# A nanobody against a carrier domain-containing protein

Target, a carrier domain-containing protein: MLIAADITALVHQEINALLAEAERPTHPTLTGSEFLHELGLNSLLLARLVIQLEMELGVDPFEEEYVISDVRTVGALSDAYVRTVEQLAATAV

Starting binder, a 115-residue nanobody: QLQLVESGGGLVQAGGSMRLSCAASRNIKFAVMGWHRQAPGKQRELVAKIYMESTDYADSVKGRFTISRDNTKNTVYLQMNSLKVEDTAVYYCAAFDFRTRETYWGQGTQVTVSS

Predicted complex (target, then binder):
Amino acid sequence: MLIAADITALVHQEINALLAEAERPTHPTLTGSEFLHELGLNSLLLARLVIQLEMELGVDPFEEEYVISDVRTVGALSDAYVRTVEQLAATAV
Amino acid sequence: QLQLVESGGGLVQAGGSMRLSCAASRNIKFAVMGWHRQAPGKQRELVAKIYMESTDYADSVKGRFTISRDNTKNTVYLQMNSLKVEDTAVYYCAAFDFRTRETYWGQGTQVTVSS
């Protein structure tokens, strides 16, 4: 399964959608090294992002394994989702 | 709770093609969907699985079988081309739901490939 690229693209897309909705600058070329706070994702926007990603992916990494306050970069965020989906999918079918 | 119903199996000659369908009783957006098969006297084995746009295949069927889904119909398909006698088995649709953490199985549909 090549789901890591699909999930990463979704995370990048949703970050920019929330920034645009909040009338903040968007970042069309994200690499993963960017700090979330420096992109303009405060704690409220980050909470909204997590809710939206759960709606899209069906998982919530921060319910059990990950602590949201330890996630500081775009890449750390997308990795939390990728690893959670891969772990659950590995136990599937 | 989640019900899966397979259809499309039957008798086919080697080299032929067949398409299996698996209808789900509710939305399968958040499920890993898959096809397994069990030949007589053998263990059930994974054939193909799909989640979102990502697919994975057993080596024995790669290039010959294609899994796909139609979310508007809550249906998963297995297109089987270039069928071989060793593909003869009961084929089962399966779903793993991330939210319930449960695996759901269909009743199975027989595929028989004659030489």
């Amino acid at each position: 399964m090549l789901i890591a690229a699909d999930i990463t693209a979704l995370v990048h897309q949703e970050i920019n959608a929330l920034l645009a909705e909040a009338e903040r600058p968007t970042h069309p070329t994200l690499t993963g090294s960017e700090f979330l706070h420096e992109l303009g994702l405060n704690s409220l926007l980050l909470a909204r992002l997590v809710i939206q990603l759960e709606m899209e992916l069906g998982v919530d990494p921060f319910e059990e394994e990950y602590v949201i306050s330890d996630v500081r970069t775009v890449g750390a965020l997308s990795d939390a989702y990728v690893r959670t989906v891969e772990q659950l999918a590995a136990t599937a079918v | 709770q989640l019900q899966l119903v397979e259809s499309g199996g039957g008798l086919v000659q080697a080299g032929g093609s067949m398409r299996l369908s698996c209808a789900a009783s509710r939305n399968i957006k958040f499920a890993v969907m898959g096809w397994h098969r069990q030949a007589p006297g053998k263990q059930r084995e994974l054939v193909a699985k799909i989640y979102m746009e990502s697919t994975d295949y057993a080596d024995s069927v790669k290039g010959r079988f294609t899994i796909s889904r139609d979310n508007t119909k809550n249906t998963v398909y297995l297109q089987m081309n270039s069928l071989k006698v060793e593909d003869t088995a009961v084929y089962y649709c399966a779903a793993f739901d991330f939210r319930t953490r449960e695996t759901y199985w269909g009743q199975g549909t027989q595929v028989t490939v004659s030489s």

The site is largely nonpolar, formed by the target's N-terminal segment, a helix end and loop around L57, and the C-terminal stretch from V85 to V93. Numbering is sequential along each chain and follows no antibody scheme. All structures and binding effects here are inferred by computation, not measured. Each variant mutates the incumbent, the best binder so far, and is compared with it.

## CDR2 and the surrounding contacts

The first variant combines S54D and F96L. Binder S54 touches target M1, L2 and I3, hydrogen-bonding to the I3 backbone, while binder F96 lies against target L88 and A92. If both mutations are introduced, the predicted verdict is impaired binding. No reliable pose emerges; either the added charge or the lost ring could be responsible.

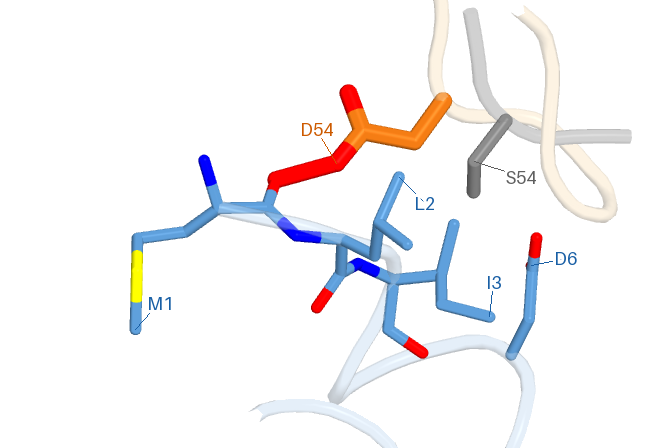
S54D beside target M1, L2, I3 and D6, with the old side chain gray, the new one orange and target residues blue. Throughout, dashed lines are the polar contacts of just the one model drawn; only those that persist from model to model count as bonds in the text.

V32K and K49M replace a valine resting on target A89 and A92 and a lysine resting on target M1. Against the incumbent, this variant loses on predicted affinity. Its placement is uncertain, though a charge at position 32 may suit those alanines poorly.

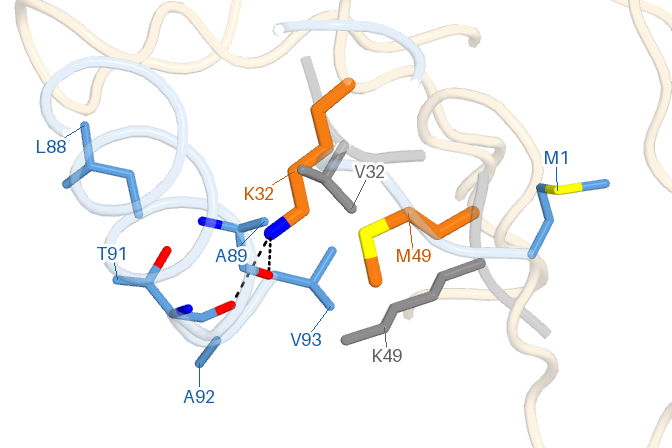
V32K and K49M with target M1, A89, A92 and V93.

K49G removes that same lysine, and Y51F takes the hydroxyl from a ring touching target M1, I3 and V85. The pair is computed to be unfavorable for binding. There is no trustworthy geometry to explain why.

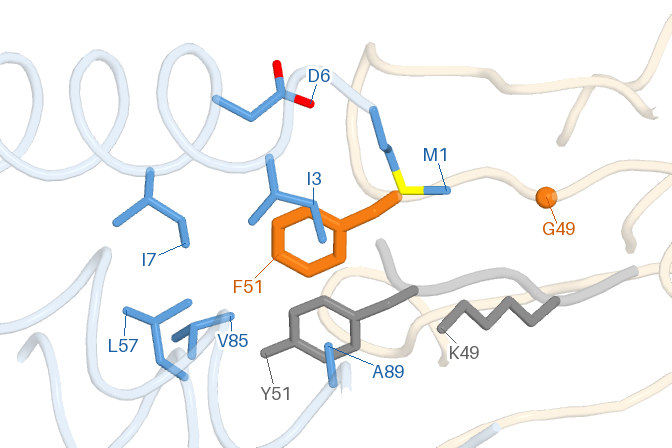
K49G and Y51F with target M1, I3, I7 and V85.

Y51I alters the same tyrosine, while F30L changes a CDR1 ring lying on target E56 and L57. This variant is expected to be a weaker binder than the incumbent. It finds no convincing pose, perhaps because two smaller aliphatic groups cover less surface than the rings.

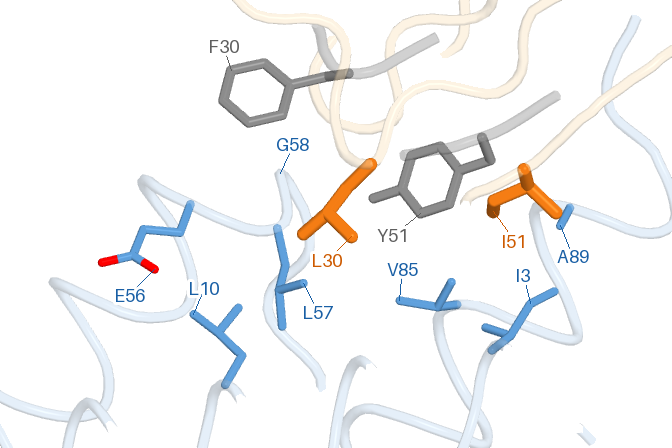
F30L and Y51I with target I3, E56, L57 and V85.

I50W enlarges a residue that only grazes target M1. The variant probably binds about equally, by prediction, so the starting design remains the incumbent. The tryptophan packs against M1 and the pose shifts. Binder K29 gains a salt bridge to target D6, but binder Y51 loses target V85 and binder F98 loses target V59. Gains and losses may cancel.

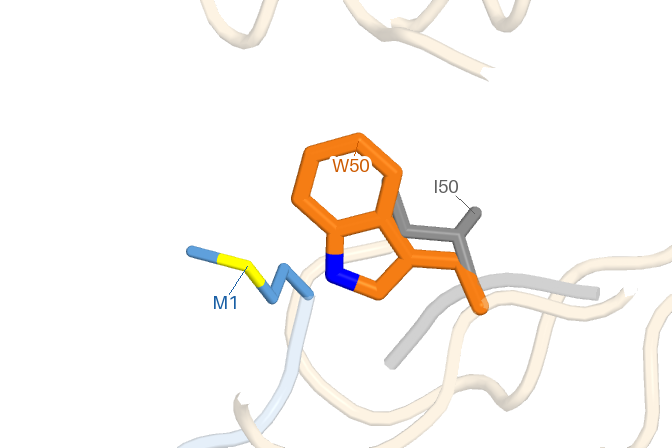
I50W beside target M1, with the old binder laid onto the new pose.

Y51F, at the ring touching target M1, I3 and V85, is next paired with E53T, at a glutamate that brushes target D6. With these introduced, the predicted verdict is a large improvement, and both are carried forward. Binder F51 adds target I7 to the ring's contacts, and binder T53 hydrogen-bonds to target D6 through both backbone and side chain. Further hydrogen bonds join binder S54 to target D6 and binder R99 to the target M55 backbone. Exchanging a carboxylate for a small hydroxyl donor plausibly relieves repulsion from D6, although neither mutation is tested alone.

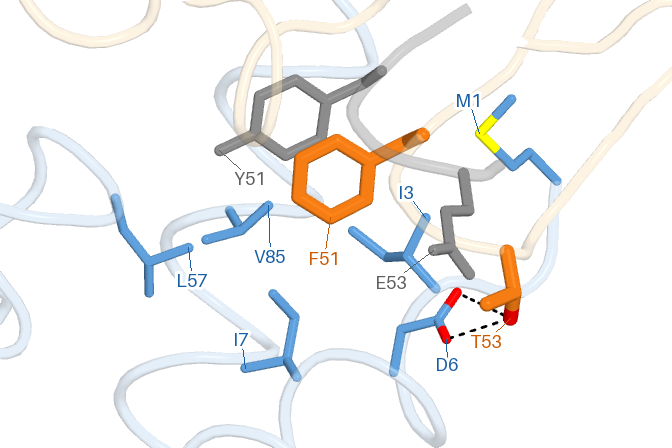
Y51F and E53T with target M1, I3, D6, I7 and V85.

## CDR1 and the target helices

V32I adds one carbon to a side chain that now scarcely reaches target A89. Against the incumbent, the variant wins on predicted affinity and replaces it. Binder I32 settles against A89, suggesting that the extra carbon fills a small nonpolar gap.

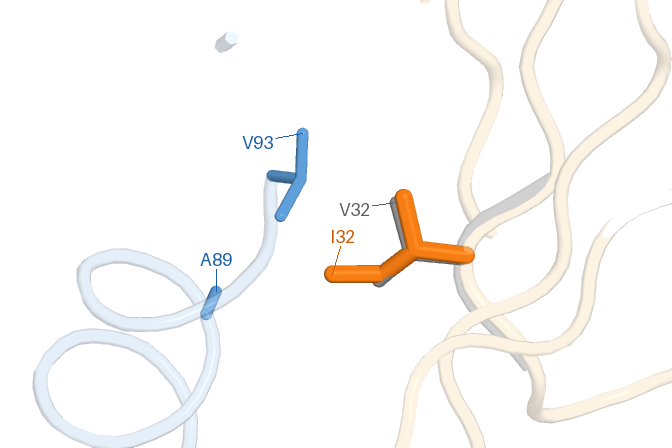
V32I with target A89 and V93.

F30R replaces the ring now lying on target L10, E56 and L57, and T53K replaces the threonine bonded to target D6. Together they are modelled as strongly unfavorable for binding. The arginine only skims E56 and L57, and the lysine keeps just the backbone hydrogen bond to D6. Neither forms a salt bridge, so nearby opposite charges apparently cannot substitute for close fit.

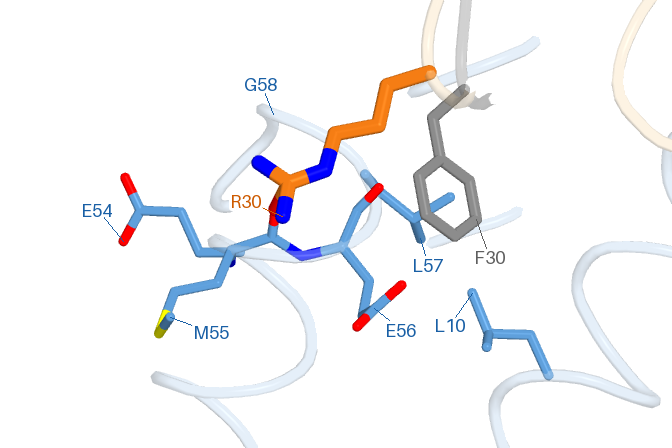
F30R with target L10, E56, L57 and G58.

I32W enlarges the residue on target A89, while F98Q replaces a CDR3 ring spanning target V59, V85, L88 and A89. The resulting variant is expected to be a far weaker binder. The tryptophan reaches target M1 and I3 as well as A89, but the glutamine retains only L88. A polar amide likely suits this hydrophobic patch poorly, though the tryptophan's bulk may also carry a cost.

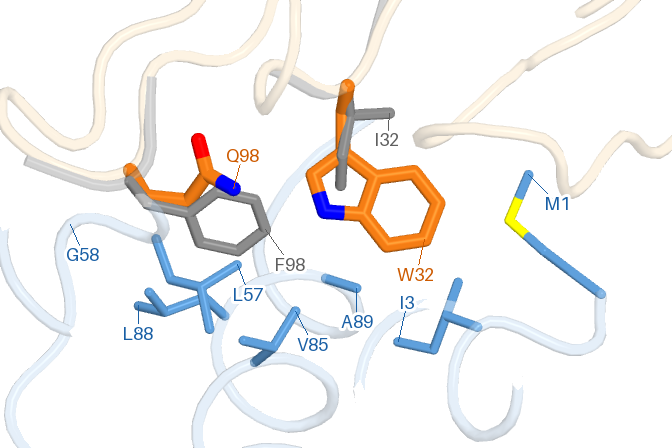
I32W and F98Q with target M1, I3, V85, L88 and A89.

A31D changes a residue with no persistent target contact, and F51Y restores the hydroxyl to the ring on target M1, I3, I7 and V85. The variant probably binds better, as computed, and becomes the incumbent. Binder D31 also lacks a steady partner, Y51 keeps the same four, and binder F98 gains target G58. These contacts do little to explain the gain or assign it to either mutation.

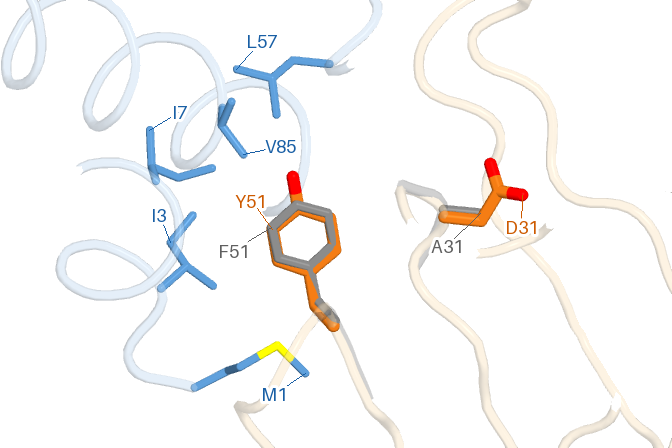
A31D and F51Y with target M1, I3, I7 and V85.

## The aromatic residues and their neighbors

F30I replaces the ring on target L10, E56 and L57, while D56E lengthens a binder residue touching target M1. If both are introduced, binding is predicted to be greatly impaired. The isoleucine loses L10, and binder R99 loses its bond to target M55. The new glutamate hydrogen-bonds to the M1 backbone and binder R101 forms a salt bridge with target E64, but these polar gains seem insufficient.

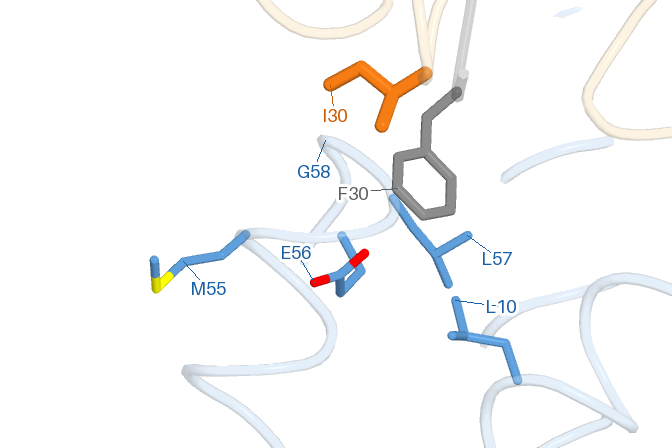
F30I with target L10, M55, E56 and L57.

Y51A replaces the ring on target M1, I3, I7 and V85, and F98I the ring on target G58, V59, V85, L88 and A89. Against the incumbent, the variant loses heavily on computed affinity. No dependable pose remains, plausibly because so much hydrophobic surface goes at once.

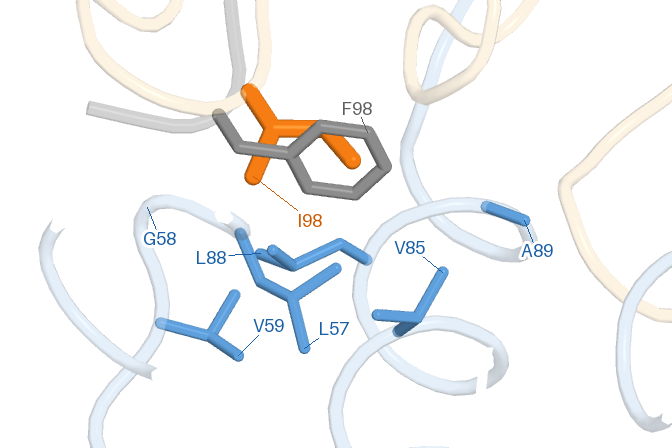
F98I with target G58, V59, V85, L88 and A89.

F30R and T53K return on the present incumbent, where binder F30 still meets target L10, E56 and L57, and binder T53 bonds to target D6. The pair is again predicted to be highly unfavorable. The arginine lies on target L57 and G58, the lysine hardly reaches D6, and binder Y51 loses target I7. New contacts, including a salt bridge from binder K29 to target E56, apparently fail to compensate.

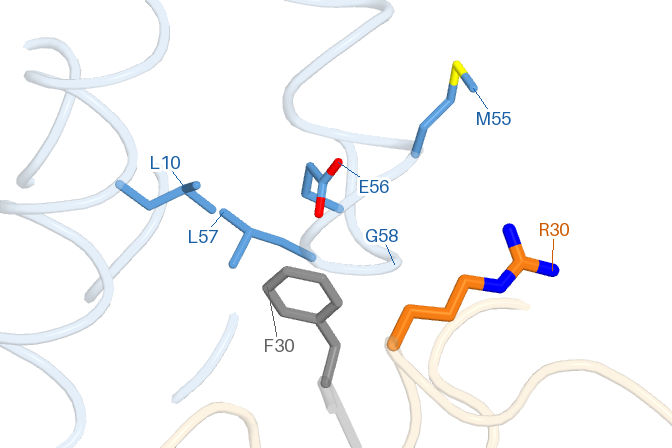
F30R with target L10, M55, E56, L57 and G58.

F30L alone changes the side chain on target L10, E56 and L57. As a variant of the incumbent, it is modelled as a much weaker binder. Leucine keeps only E56, and binder T53 no longer packs against target D6. This single mutation suggests that hydrophobicity is not enough, and that the ring's reach and flat shape matter.

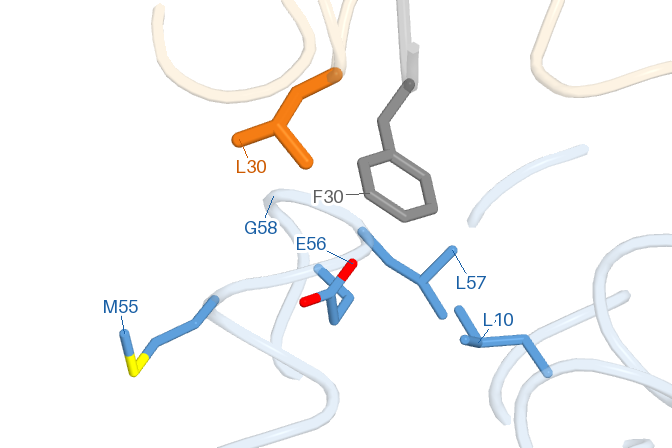
F30L with target L10, E56 and L57.

F30H puts a different ring at that position, and F96V shortens a residue resting on target A92. The variant probably binds far worse, according to the prediction. Its pose is unresolved, so histidine's smaller, more polar ring and the lost bulk at position 96 both remain possible causes.

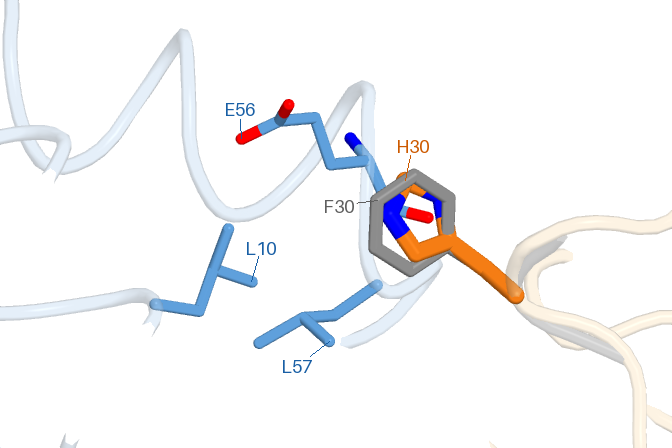
F30H with target L10, E56 and L57, the variant laid onto the earlier design's pose.

F30T replaces the same phenylalanine, and R99Y replaces the arginine bonded to the target M55 backbone. If these are introduced, the computed verdict is impairment. The threonine touches target L57 and G58 but misses L10, and the tyrosine finds no stable contact. Those losses likely outweigh a new salt bridge between binder K29 and target E56.

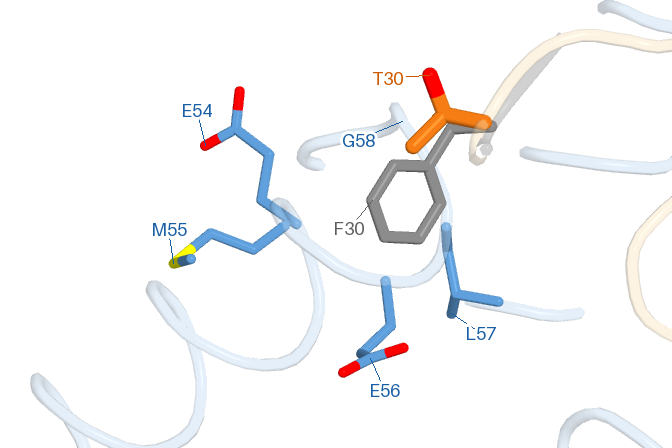
F30T with target M55, E56, L57 and G58, the old binder laid onto the new pose.

Y51F alters the ring on target M1, I3, I7 and V85, and M52L a methionine lying against target D6. Against the incumbent, the variant loses on predicted affinity. Both positions keep their partners, so the contacts leave the loss unexplained.

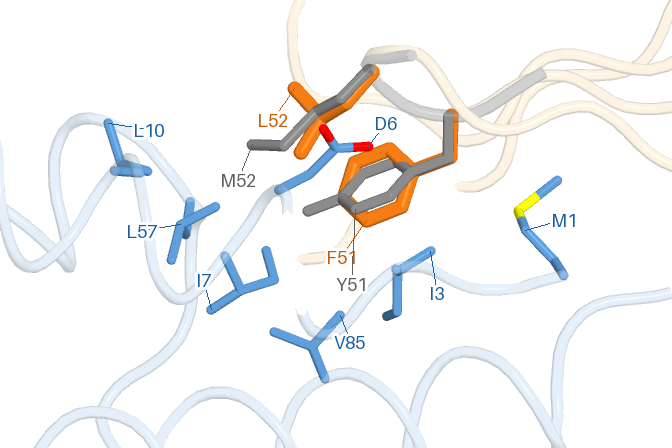
Y51F and M52L with target M1, I3, D6, I7 and V85.

## The interface as a whole

The best design carries A31D, V32I and E53T. Its interface is modelled with confidence, and it is predicted to bind far better than the starting nanobody.

Its sequence: QLQLVESGGGLVQAGGSMRLSCAASRNIKFDIMGWHRQAPGKQRELVAKIYMTSTDYADSVKGRFTISRDNTKNTVYLQMNSLKVEDTAVYYCAAFDFRTRETYWGQGTQVTVSS

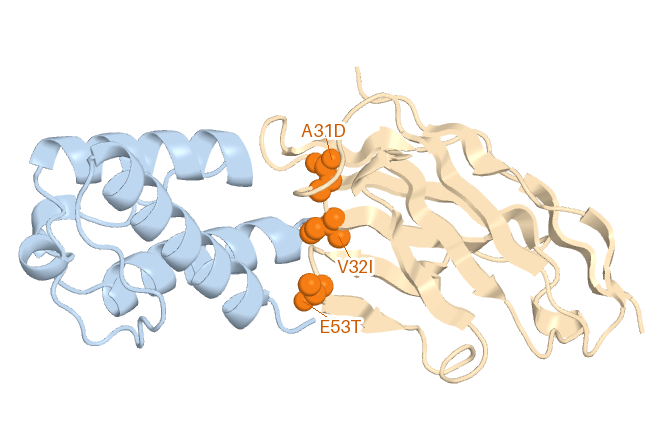
The final complex, with the target pale blue, the binder pale orange and the side chains that differ from the start as orange spheres.

The predictions favor an aromatic ring from each binder loop: F30 on target L10, E56 and L57; Y51 on target M1, I3, I7 and V85; and F98 on the patch around target V59, V85 and L88. The evidence is firmest for F30, the only one mutated alone. Tyrosine may be preferable to phenylalanine at position 51, but every comparison includes a second mutation.

Around these rings, the predictions favor isoleucine at binder position 32 to reach target A89, and small hydroxyl residues at binder positions 53 and 54 to hydrogen-bond with target D6. Binder D31 is retained without a clear role. They argue against shrinking the rings or making them polar, against long charged side chains at position 53, and against trading close packing for peripheral salt bridges.